# Fitting an antibody to a MerR-type domain

The target is an HTH merR-type domain-containing protein from a Bacteroidota bacterium. Its site here centres on an arginine-rich stretch of helix and the loop that follows. The binder is an antibody Fv, with residues numbered sequentially along each chain.

Target sequence: MPSTKRYYTLSEIATLLHVPEYQARRWVRLFLALPPRKMYRIPAESLPLLQKVRTGVYVHRLRGQELRAFVEGKANLPTAVDYPTLLRTLLAEIEACLKELGDPPLKEP

Starting design: VH: EVKLVESGGGLVKPGGSLKLSCAASGFDLDEYEMSWVRQTADKRLEWVASIYLSGQIYYSGSVKGRFTISRDIARNILYLQMSSLRSEDTAMYYCARYDDPTDTIAYWGQGTLVTVSA VL: DVVVTQTPLSLPVSLGDQASISCRSSQSLLGNDGYNNLEWYLQKPGQSPKLLIYKASNRLSGVPDRFSGSGSGTDFTLKISRVEAEDLGVYYCFQDLQVPLTFGGGTKLEIK

A model of the two together, with the target as the first chain:
Amino acid sequence: MPSTKRYYTLSEIATLLHVPEYQARRWVRLFLALPPRKMYRIPAESLPLLQKVRTGVYVHRLRGQELRAFVEGKANLPTAVDYPTLLRTLLAEIEACLKELGDPPLKEP
Amino acid sequence: EVKLVESGGGLVKPGGSLKLSCAASGFDLDEYEMSWVRQTADKRLEWVASIYLSGQIYYSGSVKGRFTISRDIARNILYLQMSSLRSEDTAMYYCARYDDPTDTIAYWGQGTLVTVSA
Amino acid sequence: DVVVTQTPLSLPVSLGDQASISCRSSQSLLGNDGYNNLEWYLQKPGQSPKLLIYKASNRLSGVPDRFSGSGSGTDFTLKISRVEAEDLGVYYCFQDLQVPLTFGGGTKLEIK
């Protein structure tokens, strides 16, 4: 790919991670050793690390040292989310709640 | 509620040492960039030091080699160890916290006064 | 080092007047994300500085709309459309694009 991007802006990272820009900025400042200037040039090779941060925060609800341990590979938690299994589990839970209330089952995806 | 309370200021002779404390509440110190900023009697503001989330520490040229910024995460206290004090270090010292949404230092304590005089 | 120069140093006004404060930077404060890294603070007597405007033109929540910031690159302005007694104090511009972080010299807004 002749147009392979070497660096991202904060806005691009926020878009790729589906988070507000200030959240992307916080993660970049927390986990990347950037120059002391606020000229954010995020290396493309940092994206997998930032995706792992996102998983630690939103899926595992980690903060502080627990989040850092997860990102560094020292926690025994999944780095990727199996959305089909998660969605099926949630659907089954909703269906069980509806059955307790006498409502018909929800359609499965 | 974010709250910053500085303490440890006082009168000290030139060449002396003093350690300032900033007690933080409402947030964890290891999750935010923290800074010390001072204000001299003529109301000028001067950035003194910052500790960044990456662990990097930066000092103004006027204090480098004499001041040390540090923190006690367990107690949630930020410190400024001042050594080889000079009369020009006389100022109100403020502790300040970085604010992610505004991308600047938005939370300031009340300050603690340091007077360096013979 | 980035030097920010603030004018005027003293700004006497009558209540209800418009006030205008200038801040000039020795280097562009425009980041590669398109934001100008210039902030405005107000310090009222006996208080610590309080943020008013960030990234040149954004008012912090709770700051009245009579305050407006403008400018880009090296030249910035804070305007107060109708000065009220609560607006009196010392105003500072501040750049945090790069270390060392630097403040303007301050502008004292005071009654004529």
């Amino acid at each position: 790919m002749p147009s392979t991007k070497r660096y991202y802006t904060l806005s691009e990272i926020a878009t790729l991670l589906h988070v507000p820009e200030y959240q992307a900025r916080r993660w970049v400042r927390l986990f990347l050793a950037l120059p002391p200037r606020k000229m954010y040039r995020i290396p493309a090779e940092s994206l997998p690390l930032l995706q792992k941060v996102r998983t630690g925060v939103y899926v595992h609800r980690l903060r502080g040292q627990e989040l850092r341990a997860f990102v560094e590979g020292k926690a025994n938690l999944p780095t990727a989310v199996d959305y089909p299994t998660l969605l099926r589990t949630l659907l089954a839970e909703i269906e069980a709640c509806l059955k307790e209330l006498g409502d018909p089952p929800l359609k499965e995806p | 509620e974010v709250k910053l309370v500085e303490s440890g200021g006082g009168l000290v002779k030139p060449g002396g040492s003093l350690k300032l404390s900033c007690a933080a509440s409402g947030f964890d110190l290891d999750e935010y960039e923290m800074s010390w900023v001072r204000q001299t009697a003529d109301k000028r503001l001067e950035w003194v030091a910052s500790i960044y989330l990456s662990g990097q520490i930066y000092y103004s040229g006027s204090v480098k080699g004499r001041f040390t910024i540090s923190r006690d995460i367990a107690r949630n206290i930020l410190y400024l160890q001042m050594s080889s004090l000079r009369s020009e270090d006389t100022a109100m010292y403020y502790c300040a916290r970085y604010d992610d949404p505004t991308d600047t230092i938005a939370y300031w304590g009340q300050g603690t006064l340091v007077t360096v005089s013979a | 080092d980035v030097v920010v120069t603030q004018t005027p140093l003293s700004l006497p006004v009558s209540l209800g007047d418009q006030a205008s404060i200038s801040c000039r930077s020795s280097q562009s404060l425009l980041g590669n994300d398109g934001y100008n890294n210039l902030e405005w603070y107000l310090q009222k007597p006996g208080q610590s500085p309080k943020l008013l405007i960030y990234k040149a033109s954004n008012r912090l929540s709770g700051v009245p709309d009579r305050f407006s910031g403008s400018g880009s690159g090296t030249d910035f302005t804070l305007k107060i459309s109708r000065v009220e007694a609560e607006d009196l104090g010392v105003y500072y511009c501040f750049q945090d694009l790069q270390v060392p972080l630097t403040f303007g010299g301050g502008t004292k807004l005071e009654i004529k």

Nothing here rests on measurement: every structure and outcome is a prediction. Each step mutates the incumbent, the best design so far, and is compared with it.

## The helix and its arginines

Problem 1: Is the variant with heavy-chain E33->Q, Q56->R and D103->W predicted to bind less well than the incumbent?

Solution: Yes, far weaker binding is predicted, with no reliable pose. In the incumbent, heavy-chain E33 forms a salt bridge with target R29, D103 bridges to target R25 and K38, and Q56 grazes target L34. Removing two acids and adding a base plausibly suits this positive surface poorly.

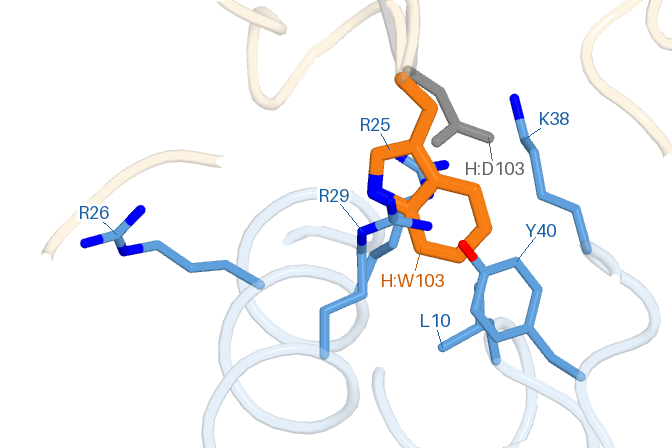
Heavy-chain D103->W overlaid on the earlier pose, with the old side chain gray, the new one orange, and target residues including R25 and K38 blue. The close-ups each come from a single predicted structure, whose polar contacts are dashed; the discussion ignores those that don't recur across predictions.

Problem 2: Do heavy-chain L53->W and light-chain D33->L weaken or strengthen the modelled grip?

Solution: They weaken it greatly in the prediction, and no dependable pose emerges. Heavy-chain L53 rests against target L30, where tryptophan may be too bulky. Light-chain D33 lies near the like-charged target E21, but any relief from removing that charge does not rescue the pair.

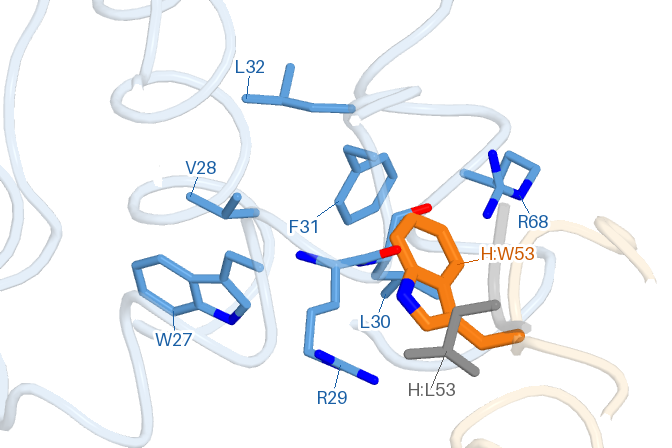
Heavy-chain L53->W overlaid on the earlier pose, near target R29, L30 and F31.

Problem 3: Are heavy-chain D100->E and P101->R, with light-chain N37->Y, worth making?

Solution: Probably, yes: a gain in binding is predicted. Heavy-chain R101 lies against target Y22 and hydrogen-bonds to it, where proline only brushed it. Heavy-chain E100 also reaches Y22 and keeps the backbone hydrogen bond to target R25, though this model lacks the old salt bridge to R26. Light-chain Y37 still touches target K38 but gives up asparagine's hydrogen bond. Longer side chains covering Y22 may explain the gain. All three mutations enter the incumbent.

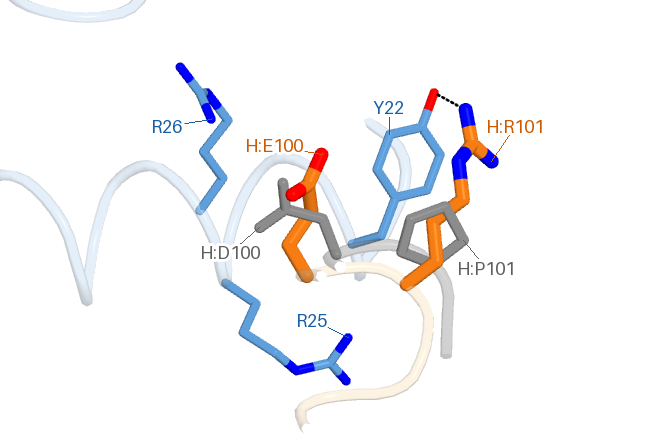
Heavy-chain D100->E and P101->R beside target Y22, R25 and R26.

Problem 4: What's the verdict on heavy-chain E100->L with light-chain D96->G?

Solution: Unfavourable, with weaker binding predicted. Heavy-chain L100 leans on target R25 and R26 but leaves Y22 and brings no charge. Light-chain G96 keeps a backbone hydrogen bond to target K38 without the salt bridge. Heavy-chain E31 also loses its bridge to target R26, so poorer pairing with the arginines may contribute.

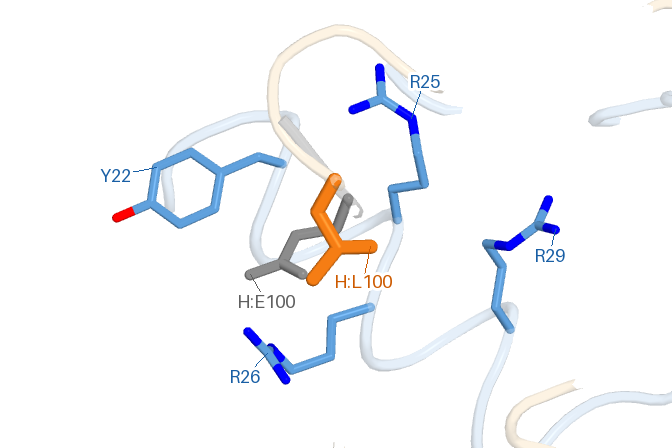
Heavy-chain E100->L among target Y22, R25, R26 and R29.

## The end of the helix and the residues around it

Problem 5: Is the variant with heavy-chain E33->D and S54->W expected to bind less well than the incumbent?

Solution: No, better binding is expected. Heavy-chain D33 preserves the salt bridge to target R29. Where serine hardly reached the target, heavy-chain W54 lies across target F31, L32 and A33 and hydrogen-bonds to the backbone of R29 and L32. Tryptophan offers both a broad nonpolar face and a hydrogen-bond donor, a plausible fit where a helix ends. The pose shifts too, bringing heavy-chain Y52 onto target P36, so credit is hard to divide. Both mutations are carried forward.

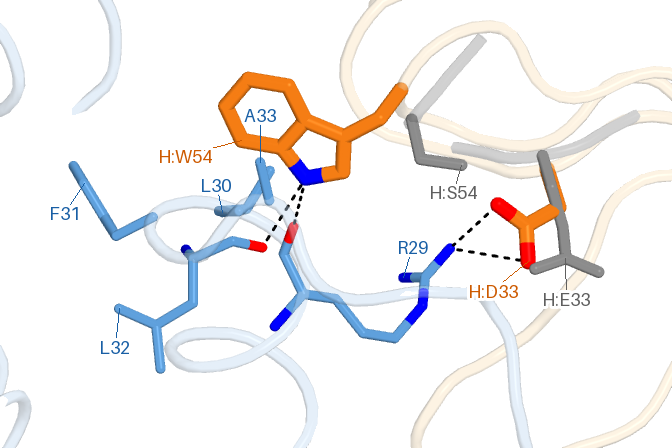
Heavy-chain S54->W and E33->D near target R29, F31, L32 and A33, with the old binder overlaid on the new pose.

Problem 6: Do heavy-chain Y98->E and R101->P loosen or tighten the modelled hold?

Solution: They are predicted to loosen it sharply, leaving no trustworthy pose. The incumbent's heavy-chain Y98 sits against target R29, and R101 hydrogen-bonds to target Y22. Glutamate lacks the ring, and proline cannot donate that bond. Either loss could matter.

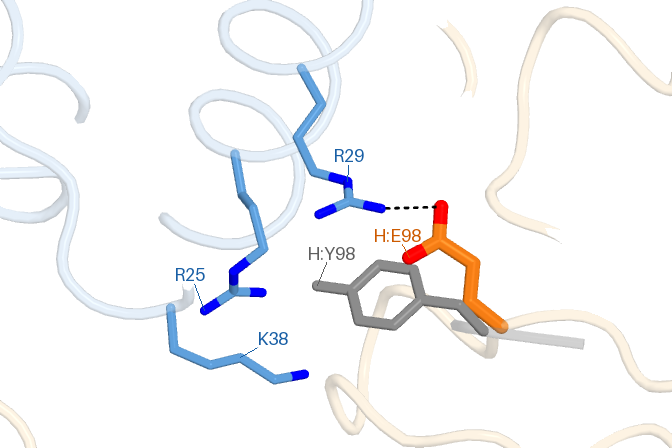
Heavy-chain Y98->E near target R25, R29 and K38.

Problem 7: Is it worth trying heavy-chain E31->F with light-chain G31->I and D96->E?

Solution: Not for binding, where little change is expected. Heavy-chain F31 trades the salt bridge to target R26 for a backbone hydrogen bond and spreads from target L30 onto G64, Q65 and R68. Light-chain I31 settles on target M39, which glycine only skimmed. Light-chain E96 replaces the salt bridge to target K38 with a backbone hydrogen bond. Added packing may offset the lost charge pairs, and the incumbent stays.

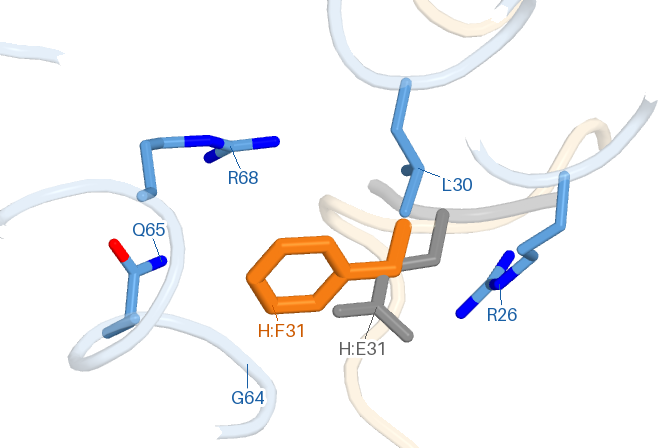
Heavy-chain E31->F beside target R26, L30, G64, Q65 and R68.

Problem 8: How do heavy-chain E31->W and E100->Q fare with light-chain Y37->W?

Solution: Unfavourably: predicted binding falls steeply, and the pose is unresolved. In the current model, heavy-chain E100 bridges to both target R26 and R29, and E31 to R26. Neither replacement is charged, and light-chain W37 adds bulk where tyrosine meets target K38. Since step 7 tolerates an aromatic at heavy-chain 31, losing that acid alone seems an insufficient explanation.

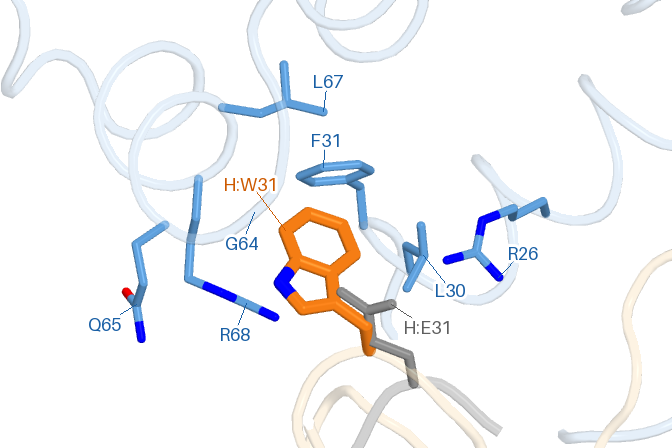
Heavy-chain E31->W near target R26, L30, G64 and R68.

Problem 9: Is weaker binding predicted for heavy-chain Y98->D and E100->D?

Solution: Yes, weaker binding is predicted. Heavy-chain D98 gains a salt bridge to target R29 but loses the tyrosine's packing. The shorter D100 keeps its bridges to target R26 and R29, yet no longer lies against R25 or R29. These arginines seem to reward contact along their side chains as well as opposite charge.

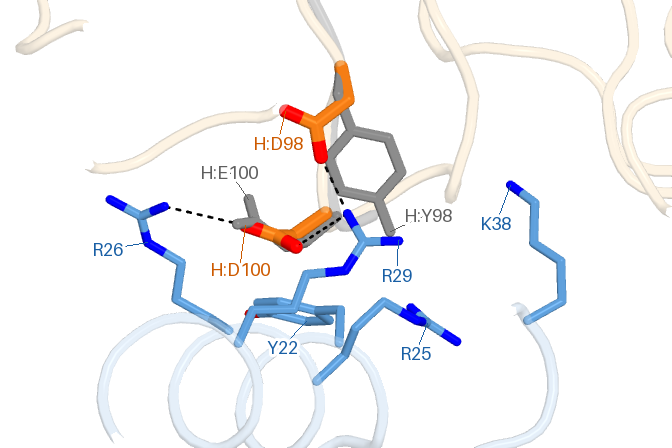
Heavy-chain E100->D and Y98->D near target R25, R26 and R29.

Problem 10: Do heavy-chain E31->D and Y52->M help or hurt the computed grip?

Solution: They hurt it badly, by prediction. Heavy-chain D31 stays on target L30 but switches its salt bridge from target R26 to R68. Heavy-chain M52 finds no lasting contact where tyrosine rested on target P36. Aromatic rings pack well against proline, which a flexible methionine may fail to reproduce.

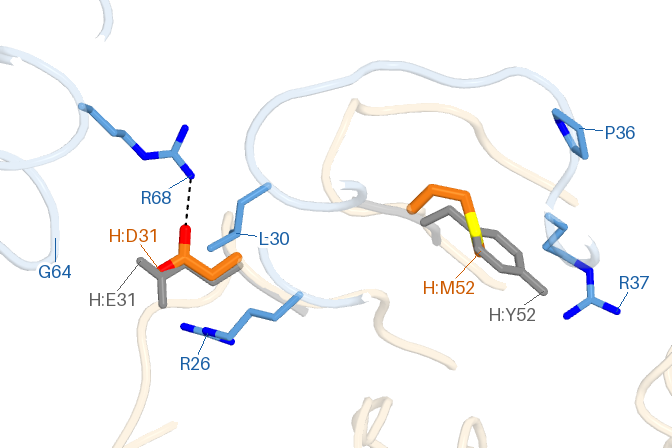
Heavy-chain E31->D and Y52->M with target R26, L30, P36 and R68.

Problem 11: Are heavy-chain L53->D and Q56->K, with light-chain D33->Q, worthwhile?

Solution: Probably not; binding is predicted to fall a long way, with no credible pose. The incumbent's heavy-chain L53 nestles against target R29 and L30, Q56 touches target P36, and light-chain D33 touches target M39. Placing charges beside leucine and proline could be costly, though no mutation is tested alone.

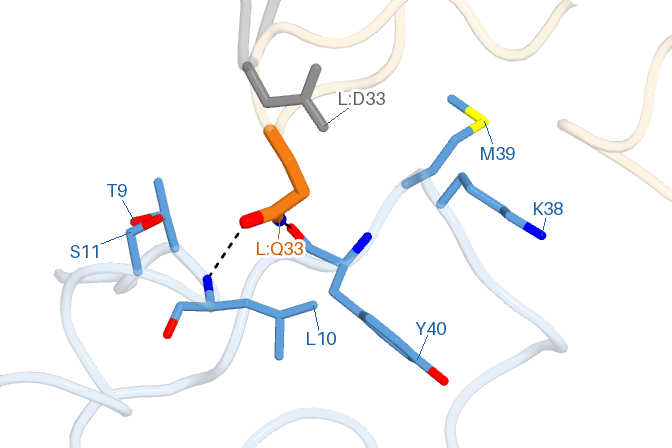
Light-chain D33->Q near target K38, M39 and Y40.

Problem 12: What's the verdict on heavy-chain E31->D with D33->N?

Solution: Unfavourable, with much weaker predicted binding and no settled pose. Heavy-chain D33 pairs with target R29, and asparagine has a similar shape without the charge. That points to the lost salt bridge, but shortening heavy-chain E31, the partner of target R26, also features in the decline at step 10.

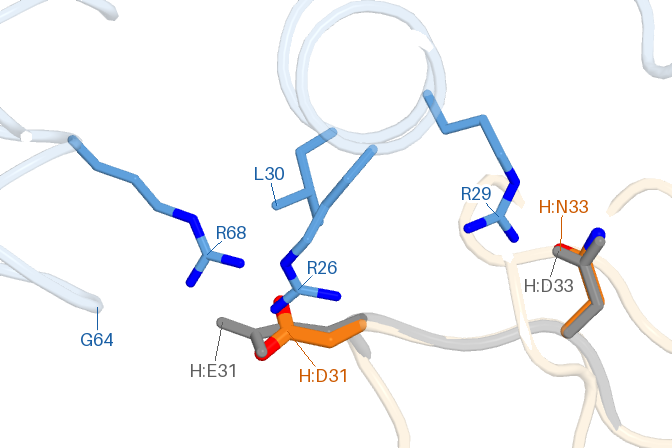
Heavy-chain E31->D and D33->N overlaid on the earlier pose, near target R26, R29 and L30.

## The target's loop and the neighbouring helix face

Problem 13: Is the variant with heavy-chain Y98->L and light-chain D96->E expected to bind less well than the incumbent?

Solution: Yes, far weaker binding is expected. Heavy-chain L98 still touches target R29, and light-chain E96 keeps the salt bridge to target K38. Heavy-chain E100 slips off target R25, but the contacts hardly explain so large a drop. Step 7 tolerates light-chain E96, which casts suspicion on losing the tyrosine, whose ring can interact with arginine's positive charge.

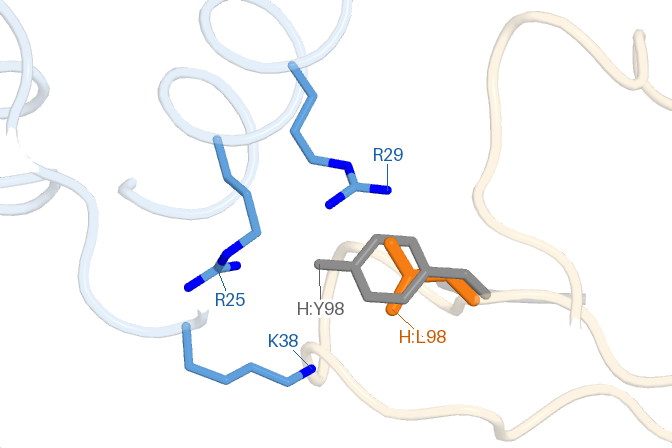
Heavy-chain Y98->L beside target R25, R29 and K38.

Problem 14: Do heavy-chain D33->M and light-chain Y35->V weaken or strengthen the predicted hold?

Solution: They weaken it substantially in the model. Heavy-chain M33 merely brushes target R29, without a salt bridge. Light-chain V35 loses tyrosine's packing and hydrogen bond with target E21. The pose shifts, and heavy-chain Y52 leaves target P36 while W54 loses its bond to the R29 backbone. The replaced polar side chains may help position the whole binder.

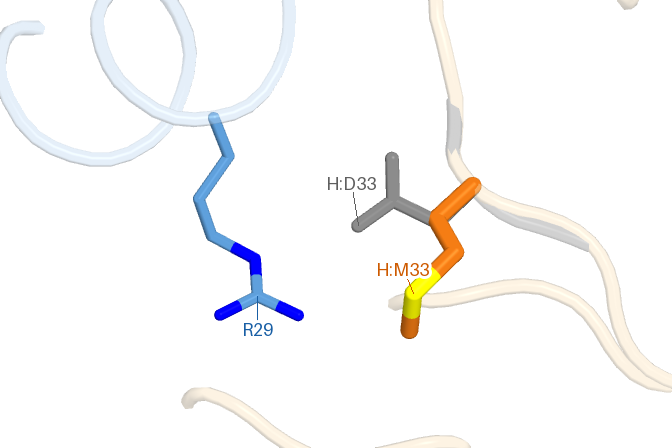
Heavy-chain D33->M beside target R29, with the old binder overlaid on the new pose.

Problem 15: Are heavy-chain Q56->F and light-chain D96->Y worth making?

Solution: Probably, yes: stronger binding is predicted. Heavy-chain F56 covers target L34, P35 and P36, where glutamine touched only P36, and this nonpolar stretch is a natural partner for a ring. Light-chain Y96 stays against target K38 without a salt bridge. Heavy-chain D103 also packs against that lysine and pairs with its charge, perhaps making a second acid unnecessary. Both mutations join the incumbent.

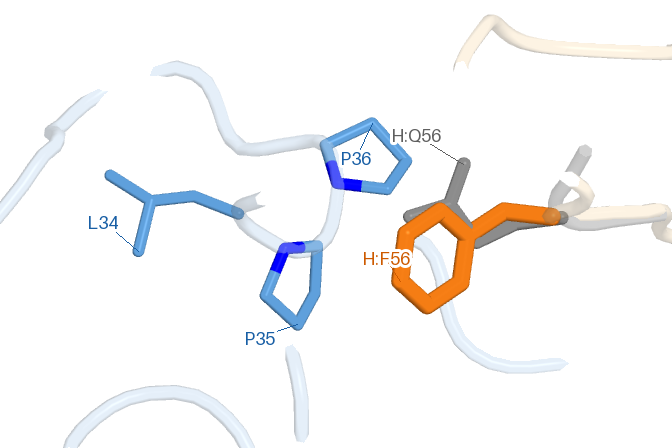
Heavy-chain Q56->F against target L34, P35 and P36, with the old binder overlaid on the new pose.

Problem 16: How do heavy-chain E31->F, L53->Y and Y59->H fare?

Solution: Unfavourably, with far weaker predicted binding and no reliable pose. Heavy-chain E31 pairs with target R26, but step 7 tolerates phenylalanine there, and Y59 has no persistent target contact. Suspicion falls on heavy-chain position 53, where leucine fits against target R29 and L30. As in step 2, a large ring may crowd that spot.

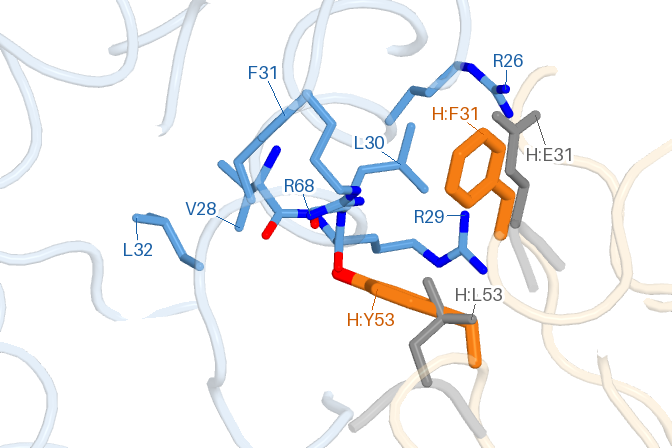
Heavy-chain L53->Y and E31->F overlaid on the earlier pose, near target R26, R29 and L30.

Problem 17: Is weaker binding expected from heavy-chain D103->N with light-chain Y96->L?

Solution: Yes, much weaker binding is expected. Heavy-chain N103 keeps its contact with target R25 and its backbone hydrogen bond to K38, but loses the salt bridges to both. Light-chain L96 scarcely reaches K38. The lysine loses its charge partner and an aromatic neighbour together, a likely reason for the fall.

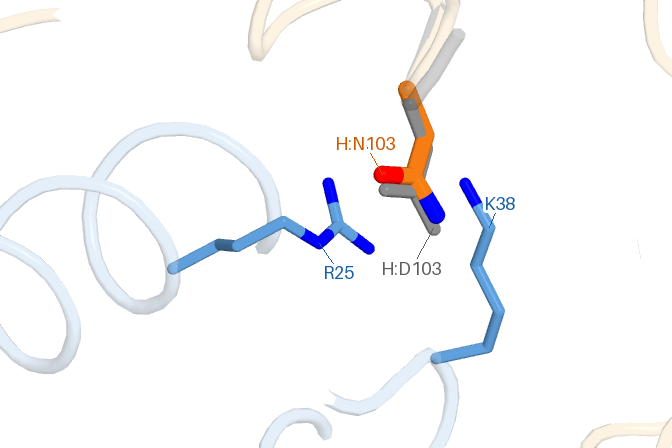
Heavy-chain D103->N with target R25 and K38.

Problem 18: Do heavy-chain E100->A and light-chain Y96->H and L97->W loosen or tighten the modelled grip?

Solution: They loosen it greatly, according to the prediction. Light-chain H96 adds a hydrogen bond to target K38, and W97 presses on target K38 and M39, which leucine only grazed. However, heavy-chain A100 loses the salt bridges to target R26 and R29 and the backbone bond to R25. The pose shifts, and heavy-chain D103 loses its bridge to R25. The new loop contacts apparently cannot compensate.

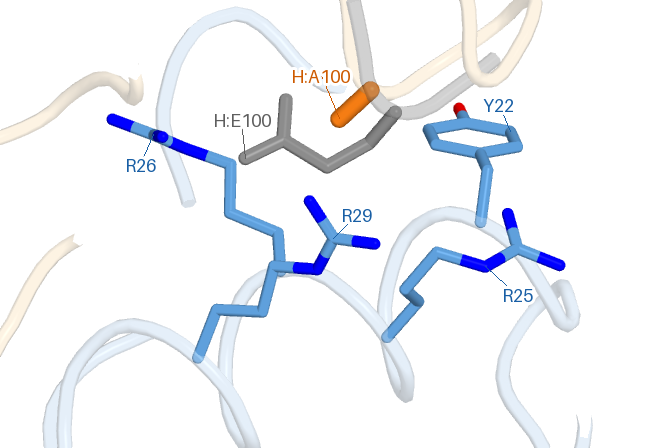
Heavy-chain E100->A among target Y22, R25, R26 and R29.

## What this target wants from a binder

The best design is the incumbent from step 15, carrying heavy-chain E33->D, S54->W, Q56->F, D100->E and P101->R, plus light-chain N37->Y and D96->Y. It is predicted to bind far better than the start, with a confidently modelled interface.

Final design: VH: EVKLVESGGGLVKPGGSLKLSCAASGFDLDEYDMSWVRQTADKRLEWVASIYLWGFIYYSGSVKGRFTISRDIARNILYLQMSSLRSEDTAMYYCARYDERTDTIAYWGQGTLVTVSA VL: DVVVTQTPLSLPVSLGDQASISCRSSQSLLGNDGYNYLEWYLQKPGQSPKLLIYKASNRLSGVPDRFSGSGSGTDFTLKISRVEAEDLGVYYCFQYLQVPLTFGGGTKLEIK

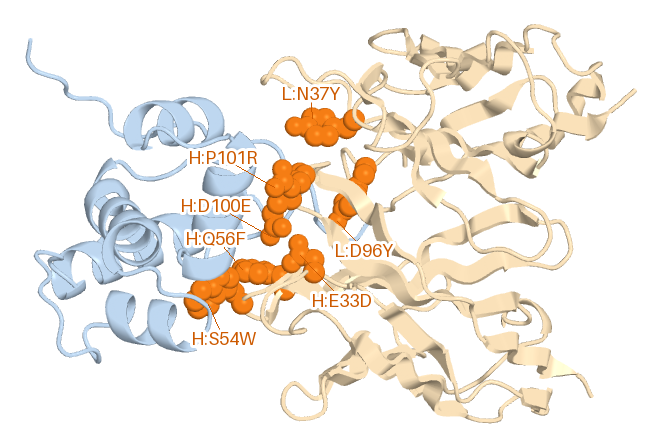
The final complex, with the target pale blue, the binder pale orange, and side chains that differ from the start shown as orange spheres.

The predictions favor acids facing the target's basic residues: heavy-chain D33 for R29, E100 for R26 and R29, and D103 for R25 and K38. The acids at heavy-chain 31 and light-chain 96 appear more replaceable.

Around these charges, they favor aromatic packing. Heavy-chain W54 covers the end of the target's helix, Y52, F56 and Y58 meet the loop around P36, and Y98 lies against R29. Light-chain Y37 and Y96 flank target K38. Heavy-chain L53 provides a compact nonpolar fit at target L30, while heavy-chain R101 and light-chain Y35 hydrogen-bond to target Y22 and E21, respectively.

Since the mutations come in groups, individual roles remain inferences. On that basis, the predictions argue against neutralising heavy-chain 33, 100 or 103, putting a large ring or a charge at heavy-chain 53, and giving up the tyrosines at heavy-chain 52 and 98, even when the swap creates a new salt bridge.